Designing an antibody Fv against holo-[acyl-carrier-protein] synthase

The target, holo-[acyl-carrier-protein] synthase from Salmonella enteritidis PT4: MAILGLGTDIVEIARIEAVISRSGERLARRVLSDNEWAIWETHQQPVRFLAKRFAVKEAAAKAFGTGIRNGLAFNQFEVFNDELGKPRLRLWGEALTLAEKLGVAHMHVTLADERHYACATVILES

The starting antibody: VH: QVQLVQSGAEVKKPGASVKVSCKAFGYNFLMYDIHWVRQAPGQGLEWVGWIDPLDGETNYAQKFQGRVTMTRDTSISTAYMELSRLRSDDTAVYYCARPRSLFLPIAIWGQGTMVTVSS VL: DIQMTQSPSSVSASVGDRVTIACRASESISTSLNWYQQRPGKAPQLLIYAASRLQSGVPSRFSGSGSGTDFTLTINSLQPEDFATYYCQQEYTDTWTFGGGTKLEIK

Here is the predicted structure of the unmutated complex.
């Protein structure tokens, strides 16, 4: 068992709010998977929801060491909560292919927020 | 490396059209809008519009509405700006640019394409 | 479209000087104001976003302030590389506009 990658990201919530207020759903569609979108549409705190998801996906891209390039997209990194409420990652499409190629067996996600910021860390393990 | 590379300089007559290309390297072309900004010699910056490369949605500055068309070819990661019914005051350097990240301002610029409109 | 008015249009100053550039919006844009630097023959470079946030790699002698309609870029202790043209730009709406620019020249 080895750590294959580690990434962290900090997102300013007010910046997300400002961009969304002028761009609407278009940018949320780039960030959110279909399952996340269904939750987001009726979420009580849509700006904070999006900011937290974006922070995890940026952290994940850093952990893979690639950034968002070639066929990778943010909506291929789906964040969900397990039965205990613990944040987890599910990968789709090109992101899944990359994880399989690199031998990723486990993905660990943590997420925190406060009034102004959201922070996420992702660890990839063989 | 993330990079935007534009087509070469153009010389056109009044009334003609010009089509400038902007080829993206080192990132997923579909994830970020491409903006176009022009600058006439000795003058300031002027935003022309943007294109969303995923679905081709565009948004143009009112001054250019009806004369500008932005398109893209996703198979070669290339955006295009076409300006029609050229006038001498369309002489400018035309830049393409993208945001550094989805929620940050434009910060990655192409090298610019000089378009000269003269009789 | 939202009009952006910069003043002054040009400034003559010496290395080491403090310079202040103003930008006024025709209507409130909250803090959705960016500042760009352009050296001759080069593409613009982002200096400040959200009125006061320094872009990564920008020296701390640059600062921005303001909200609503009135904004200021301040350069403390000018360096030779700071002689350039500066533009404000609003992104409050989906139809962006730039100010007319302020050319900063060596005295």

The site is mostly helical. Target I16, V19, I20, L27, V31 and F54 form a hydrophobic patch, accompanied by R15, R22, R26, R30 and the I68–A73 loop. Binder residues are marked heavy or light, unmarked residues are the target's, and numbering is sequential along each chain. All structures and outcomes here are predictions from a model, untested by experiment. Each round edits the template, the best design so far.

1. Problem: Light R53 forms a salt bridge with E12, light E91 pairs with R15 and R22, and light D94 grazes R22. What do light R53K, E91D and D94S do together? Solution: Computed binding goes down. Light K53 still pairs with E12, but the shorter light D91 loses its bridge to R22. Removing a second acid near R22 may compound that loss.

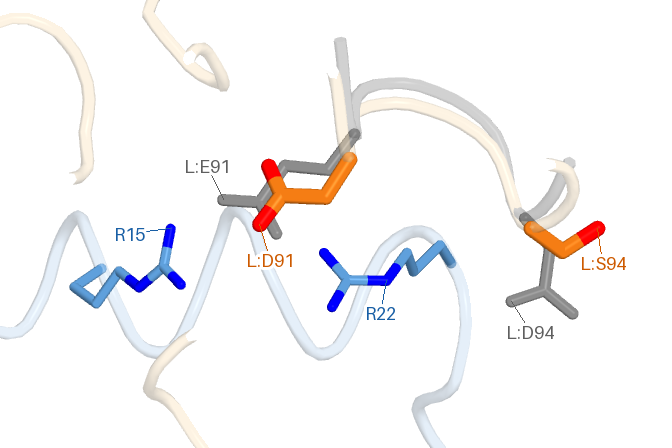
Light E91D and D94S beside R15 and R22, with old side chains gray, new ones orange and target residues blue. In every panel, a dashed line is a polar contact in that particular model; some don't hold up in repeat predictions, and the text doesn't count them.

2. Problem: What about light R53K alone, at the CDR-L2 salt bridge with E12? Solution: The edit is predicted to be neutral, so the template stays. Lysine keeps the bridge, suggesting that either positive side chain serves.

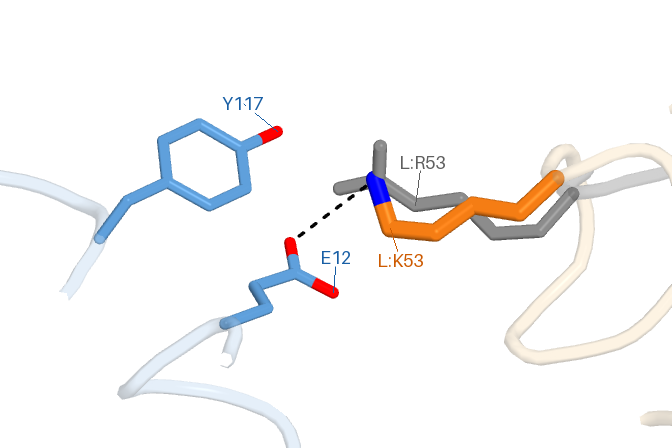
Light R53K with target E12 and Y117.

3. Problem: Heavy E57 grazes R26, heavy F103 spans the hydrophobic patch, and light E91 bridges R15 and R22. How do heavy E57Q, heavy F103D and light E91S fare? Solution: The design is a far poorer predicted binder, and cannot be placed reliably on the target. Putting a charge into a nonpolar patch is a likely cause, though the other edits may contribute.

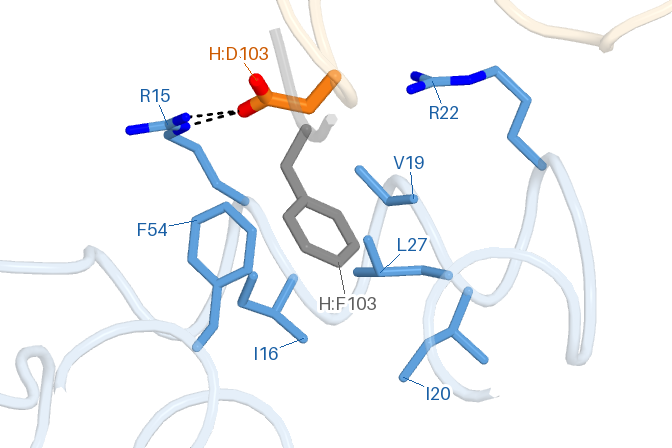
Heavy F103D with target I16, V19, I20, L27 and F54.

4. Problem: Heavy S101, in CDR-H3, hydrogen-bonds to E58. What follows from heavy S101G? Solution: Computed binding holds about level. Glycine makes no lasting contact, so the serine's bond probably adds little.

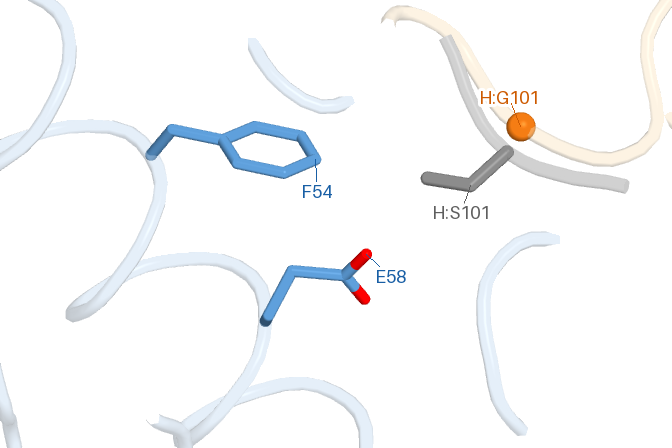
Heavy S101G with target F54 and E58.

5. Problem: Heavy L54, in CDR-H2, has no persistent contact with the target. What does heavy L54E do? Solution: The modelled interaction gets stronger, and this design becomes the template. Glutamate finds no steady partner either, so contacts do not explain the gain. Longer-range attraction to the arginines around R30 is plausible.

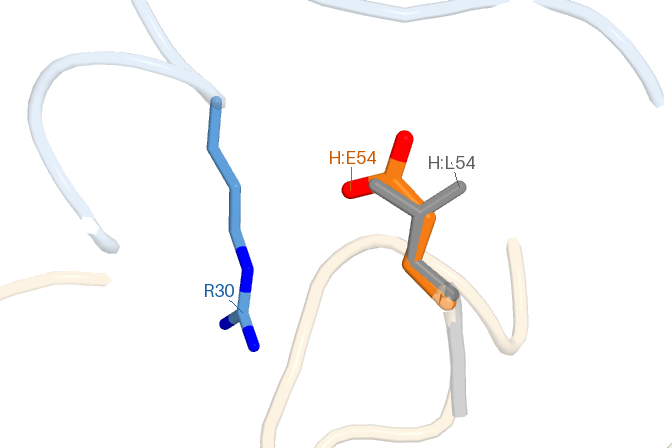
Heavy L54E with target R30.

6. Problem: Light E91, in CDR-L3, pairs with R15 and R22. How does light E91D do by itself? Solution: It is predicted to be neutral and is not kept. Aspartate loses the R22 salt bridge but retains the R15 bridge and a backbone hydrogen bond to R22. Round 1's decline may therefore reflect light D94S or the combination.

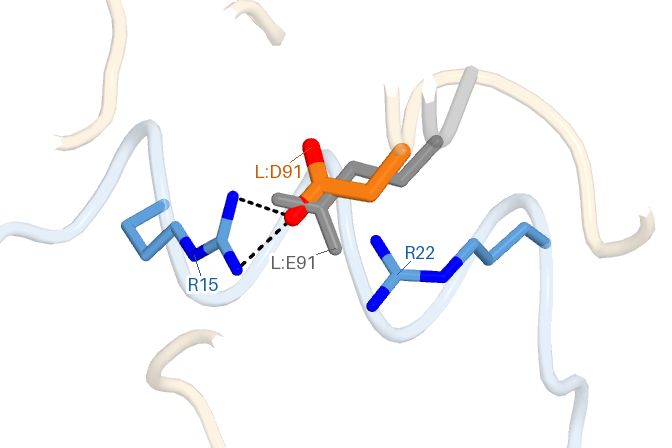
Light E91D with target R15 and R22.

7. Problem: Heavy L104 brushes R15, light R53 pairs with E12, and light W96 brushes R22. What comes of heavy L104K, light R53K and light W96F? Solution: Computed binding goes up slightly, and all three edits enter the template. Both lysines keep their predecessors' contacts. Light F96 rests against R22, which gains a salt bridge to light D94. The smaller ring may accommodate R22 better, but its effect is not isolated.

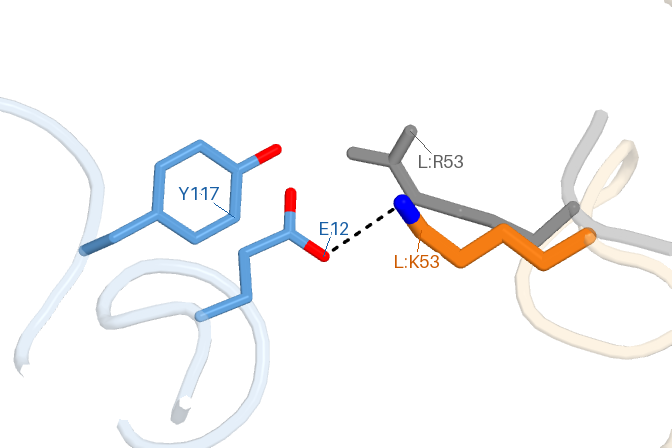
Light R53K, one of this round's edits, with target E12 and Y117.

8. Problem: Light D94 now forms a salt bridge with R22. What is the effect of light D94T? Solution: The modelled interaction is about unchanged. Threonine and light E91 both lie against R22, perhaps making up for the lost charge pair.

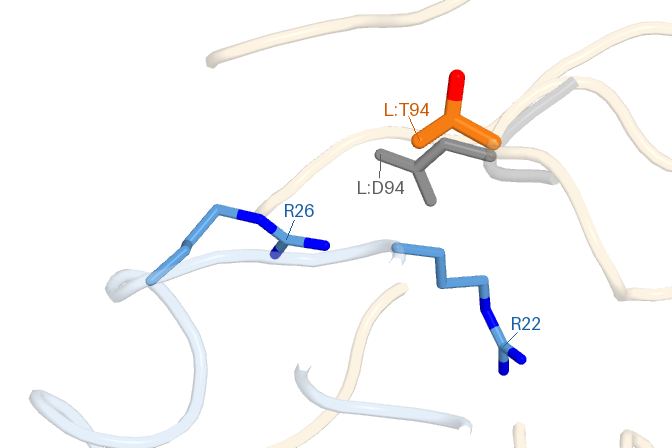
Light D94T with target R22 and R26.

9. Problem: Heavy M31 touches R30, A73 and F74, heavy F103 covers the hydrophobic patch, and light F96 meets R22. What happens with heavy M31Q, heavy F103V and light F96Q? Solution: This design is expected to be a weaker binder. Heavy Q31 hydrogen-bonds to the F74 backbone, heavy V103 no longer reaches I16, I20 or V31, and light Q96 leaves R22. Reduced nonpolar contact is a likely shared cause.

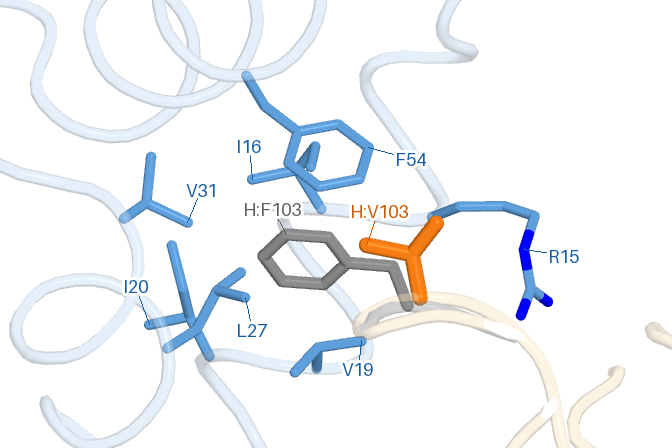
Heavy F103V with target I16, V19, I20, L27, V31 and F54.

10. Problem: Heavy E54 and light S52 have no steady partners, while heavy K104 skims R15. How do heavy E54D, heavy K104L and light S52D compare with the template? Solution: Computed binding stays about the same. None of these positions gains a contact, and heavy D54 may preserve whatever the glutamate's charge provides.

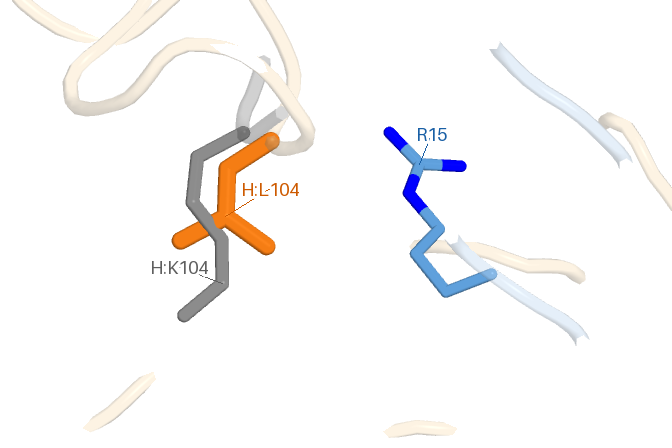
Heavy K104L with target R15.

11. Problem: Light S52, in CDR-L2, makes no lasting target contact. What does light S52N change? Solution: The edit is predicted to be neutral. Asparagine also finds no partner, probably because it sits too far away.

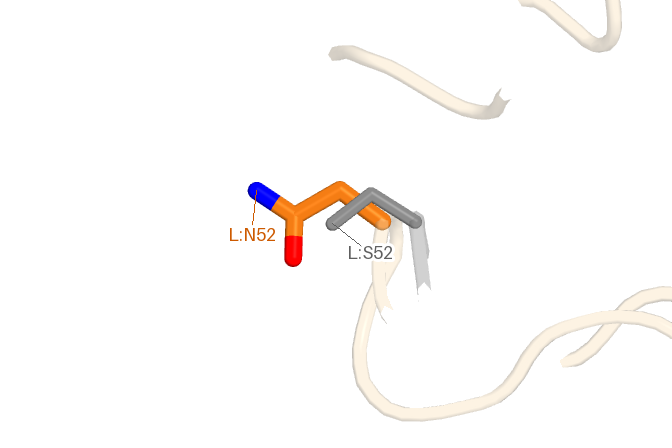
Light S52N, with no target residue near enough to draw.

12. Problem: Heavy G26 skims R69 and N70, heavy L102 nestles against R30, F54 and F74, and light F96 touches R22. What results from heavy G26E, heavy L102H and light F96Y? Solution: The modelled interaction gets much weaker. Yet heavy E26 pairs with R69, light Y96 hydrogen-bonds to R22, and heavy H102 keeps leucine's neighbours and adds V31. Burying polar histidine among nonpolar residues may cost more than these contacts repay, although no edit is isolated.

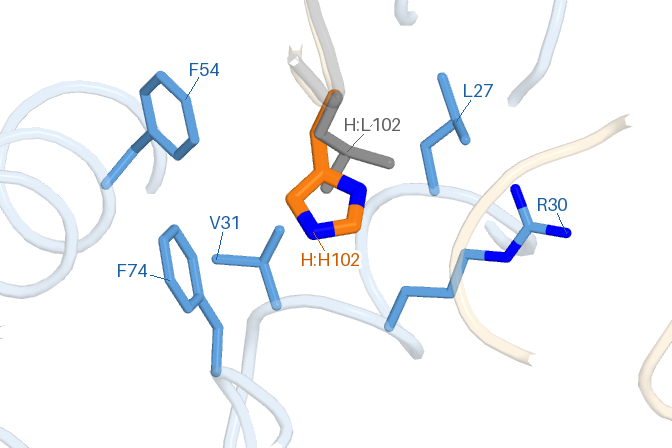
Heavy L102H with target L27, R30, V31, F54 and F74.

13. Problem: Heavy R100, in CDR-H3, has no steady target partner. What does reversing its charge with heavy R100E do? Solution: The result is a slightly better predicted binder and the new template. Glutamate makes no persistent contact either. As in round 5, more negative charge may suit this arginine-rich site from a distance.

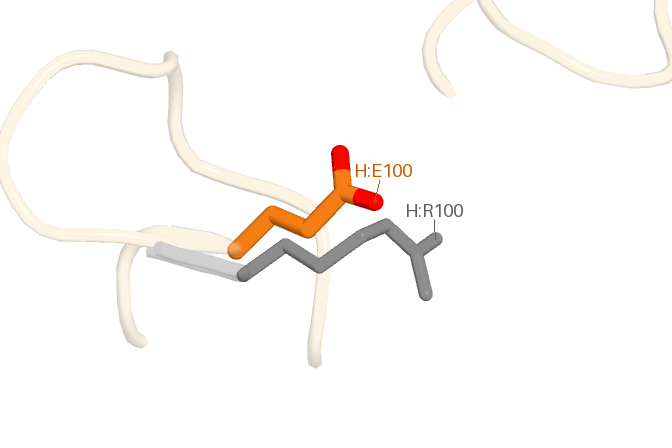
Heavy R100E, with no target residue near enough to draw.

14. Problem: Heavy F103 contacts I16, V19, I20, L27, V31 and F54. How does heavy F103L fare? Solution: Computed binding hardly moves, and the template keeps phenylalanine. Within the patch leucine touches only I16 and F54, but its backbone still bonds to R15. A sizeable hydrophobic side chain seems sufficient, aromatic or not.

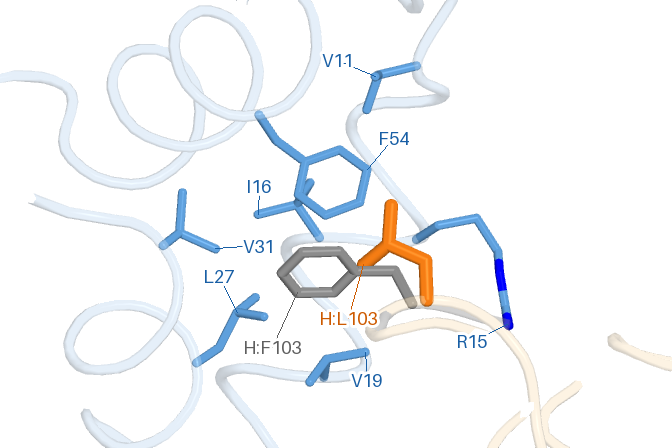
Heavy F103L with target R15, I16, V19, L27, V31 and F54.

15. Problem: Light T93, in CDR-L3, only brushes R22. What about light T93D? Solution: The design is expected to bind about as well as the template. Aspartate stays at the fringe of R22 without forming a salt bridge, so the value of an added acid appears to depend on its position.

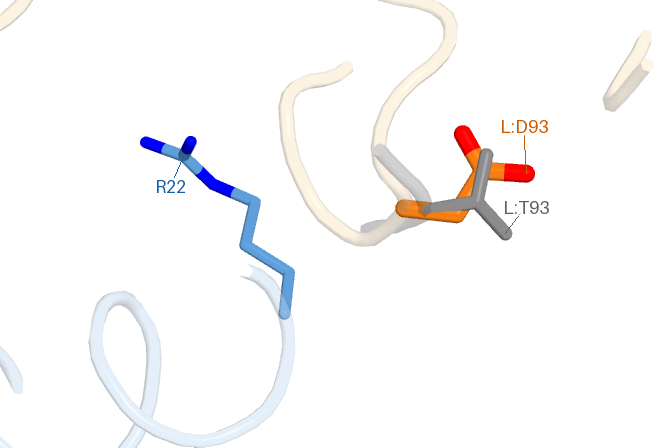
Light T93D with target R22.

16. Problem: Heavy K104 grazes R15, light S52 has no steady partner, and light T93 grazes R22. What do heavy K104L, light S52D and light T93S bring? Solution: The combination is predicted to be neutral. All three positions remain peripheral, which probably explains their tolerance.

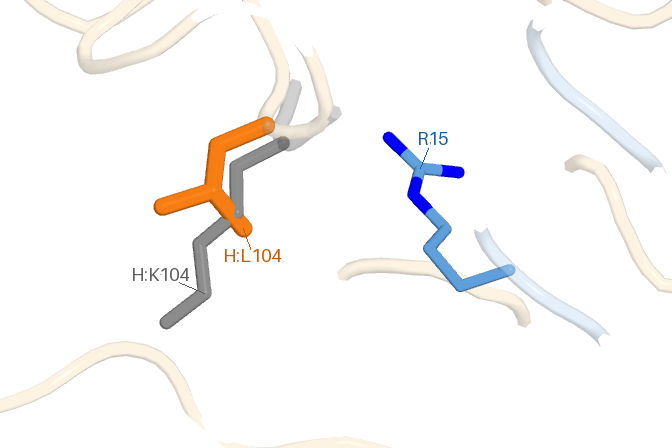
Heavy K104L beside target R15.

17. Problem: Heavy D33, in CDR-H1, forms salt bridges with R26 and R30. What follows from heavy D33W? Solution: Computed binding goes down. Tryptophan lies against S23 and R26, but both bridges vanish and heavy W50 loses touch with R26. Heavy E54 and heavy D55 pair with R30 and R26 respectively, apparently without replacing what the aspartate provides.

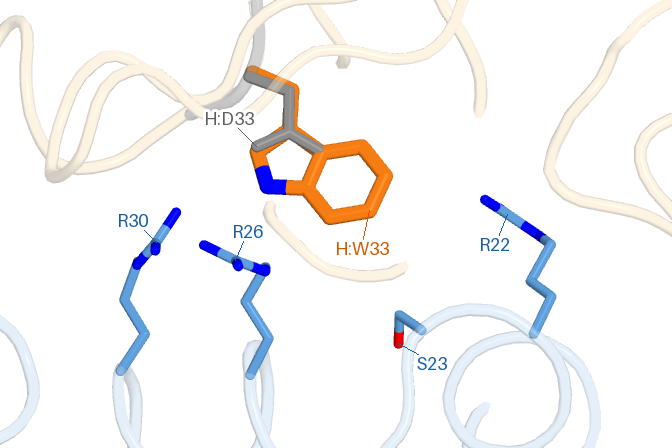
Heavy D33W with target R22, S23, R26 and R30.

18. Problem: Heavy K104 skims R15, light T31 has no lasting contact, and light F96 rests against R22. How do heavy K104L, light T31S and light F96Y fare? Solution: Together they are predicted to be deleterious. Light Y96 trades close packing for a hydrogen bond to R22, while the other two gain no contacts. Heavy K104L is tolerated in rounds 10 and 16, and light F96Y also appears in round 12, so tyrosine is the likeliest cause, though unproven.

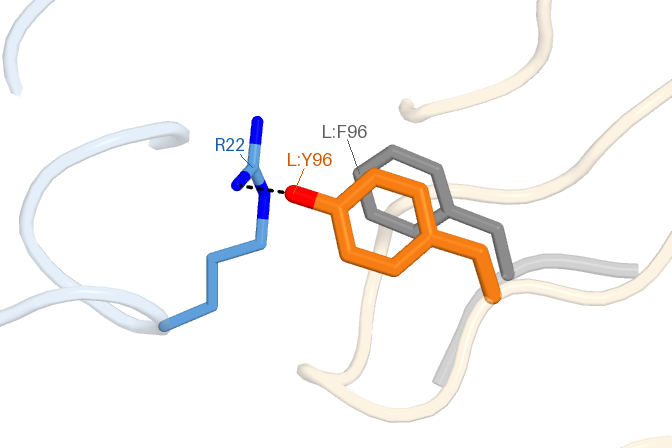
Light F96Y with target R22.

The best design is the template from round 13, carrying heavy L54E, R100E and L104K with light R53K and W96F. It is a far better predicted binder than the start, and its interface is modelled with confidence.

Its sequence: VH: QVQLVQSGAEVKKPGASVKVSCKAFGYNFLMYDIHWVRQAPGQGLEWVGWIDPEDGETNYAQKFQGRVTMTRDTSISTAYMELSRLRSDDTAVYYCARPESLFKPIAIWGQGTMVTVSS VL: DIQMTQSPSSVSASVGDRVTIACRASESISTSLNWYQQRPGKAPQLLIYAASKLQSGVPSRFSGSGSGTDFTLTINSLQPEDFATYYCQQEYTDTFTFGGGTKLEIK

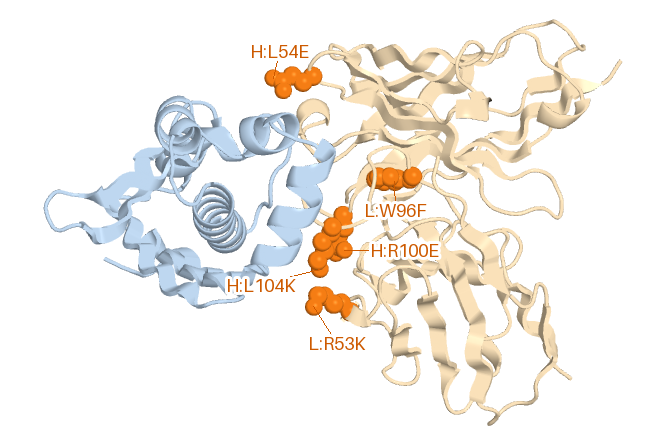
The final complex, with the target pale blue, the binder pale orange and side chains that differ from the start as orange spheres.

The predictions favor a hydrophobic CDR-H3 tip supported by acids. Heavy L102 and a sizeable nonpolar residue at heavy 103, phenylalanine or leucine, engage the patch around F54. Heavy D33 and heavy D52 pair with R26 and R30, while heavy N28 and heavy M31 hold the L72–F74 stretch. An acid at light 91 and phenylalanine at light 96 meet R22, and either lysine or arginine at light 53 serves E12. Glutamates at heavy 54 and heavy 100 improve computed binding without steady contact.

The predictions disfavor replacing heavy D33 with a bulky aromatic. With less certainty, because those edits come in groups, they also argue against polar residues at heavy 102 or 103, a small side chain at heavy 103, and tyrosine or glutamine at light 96.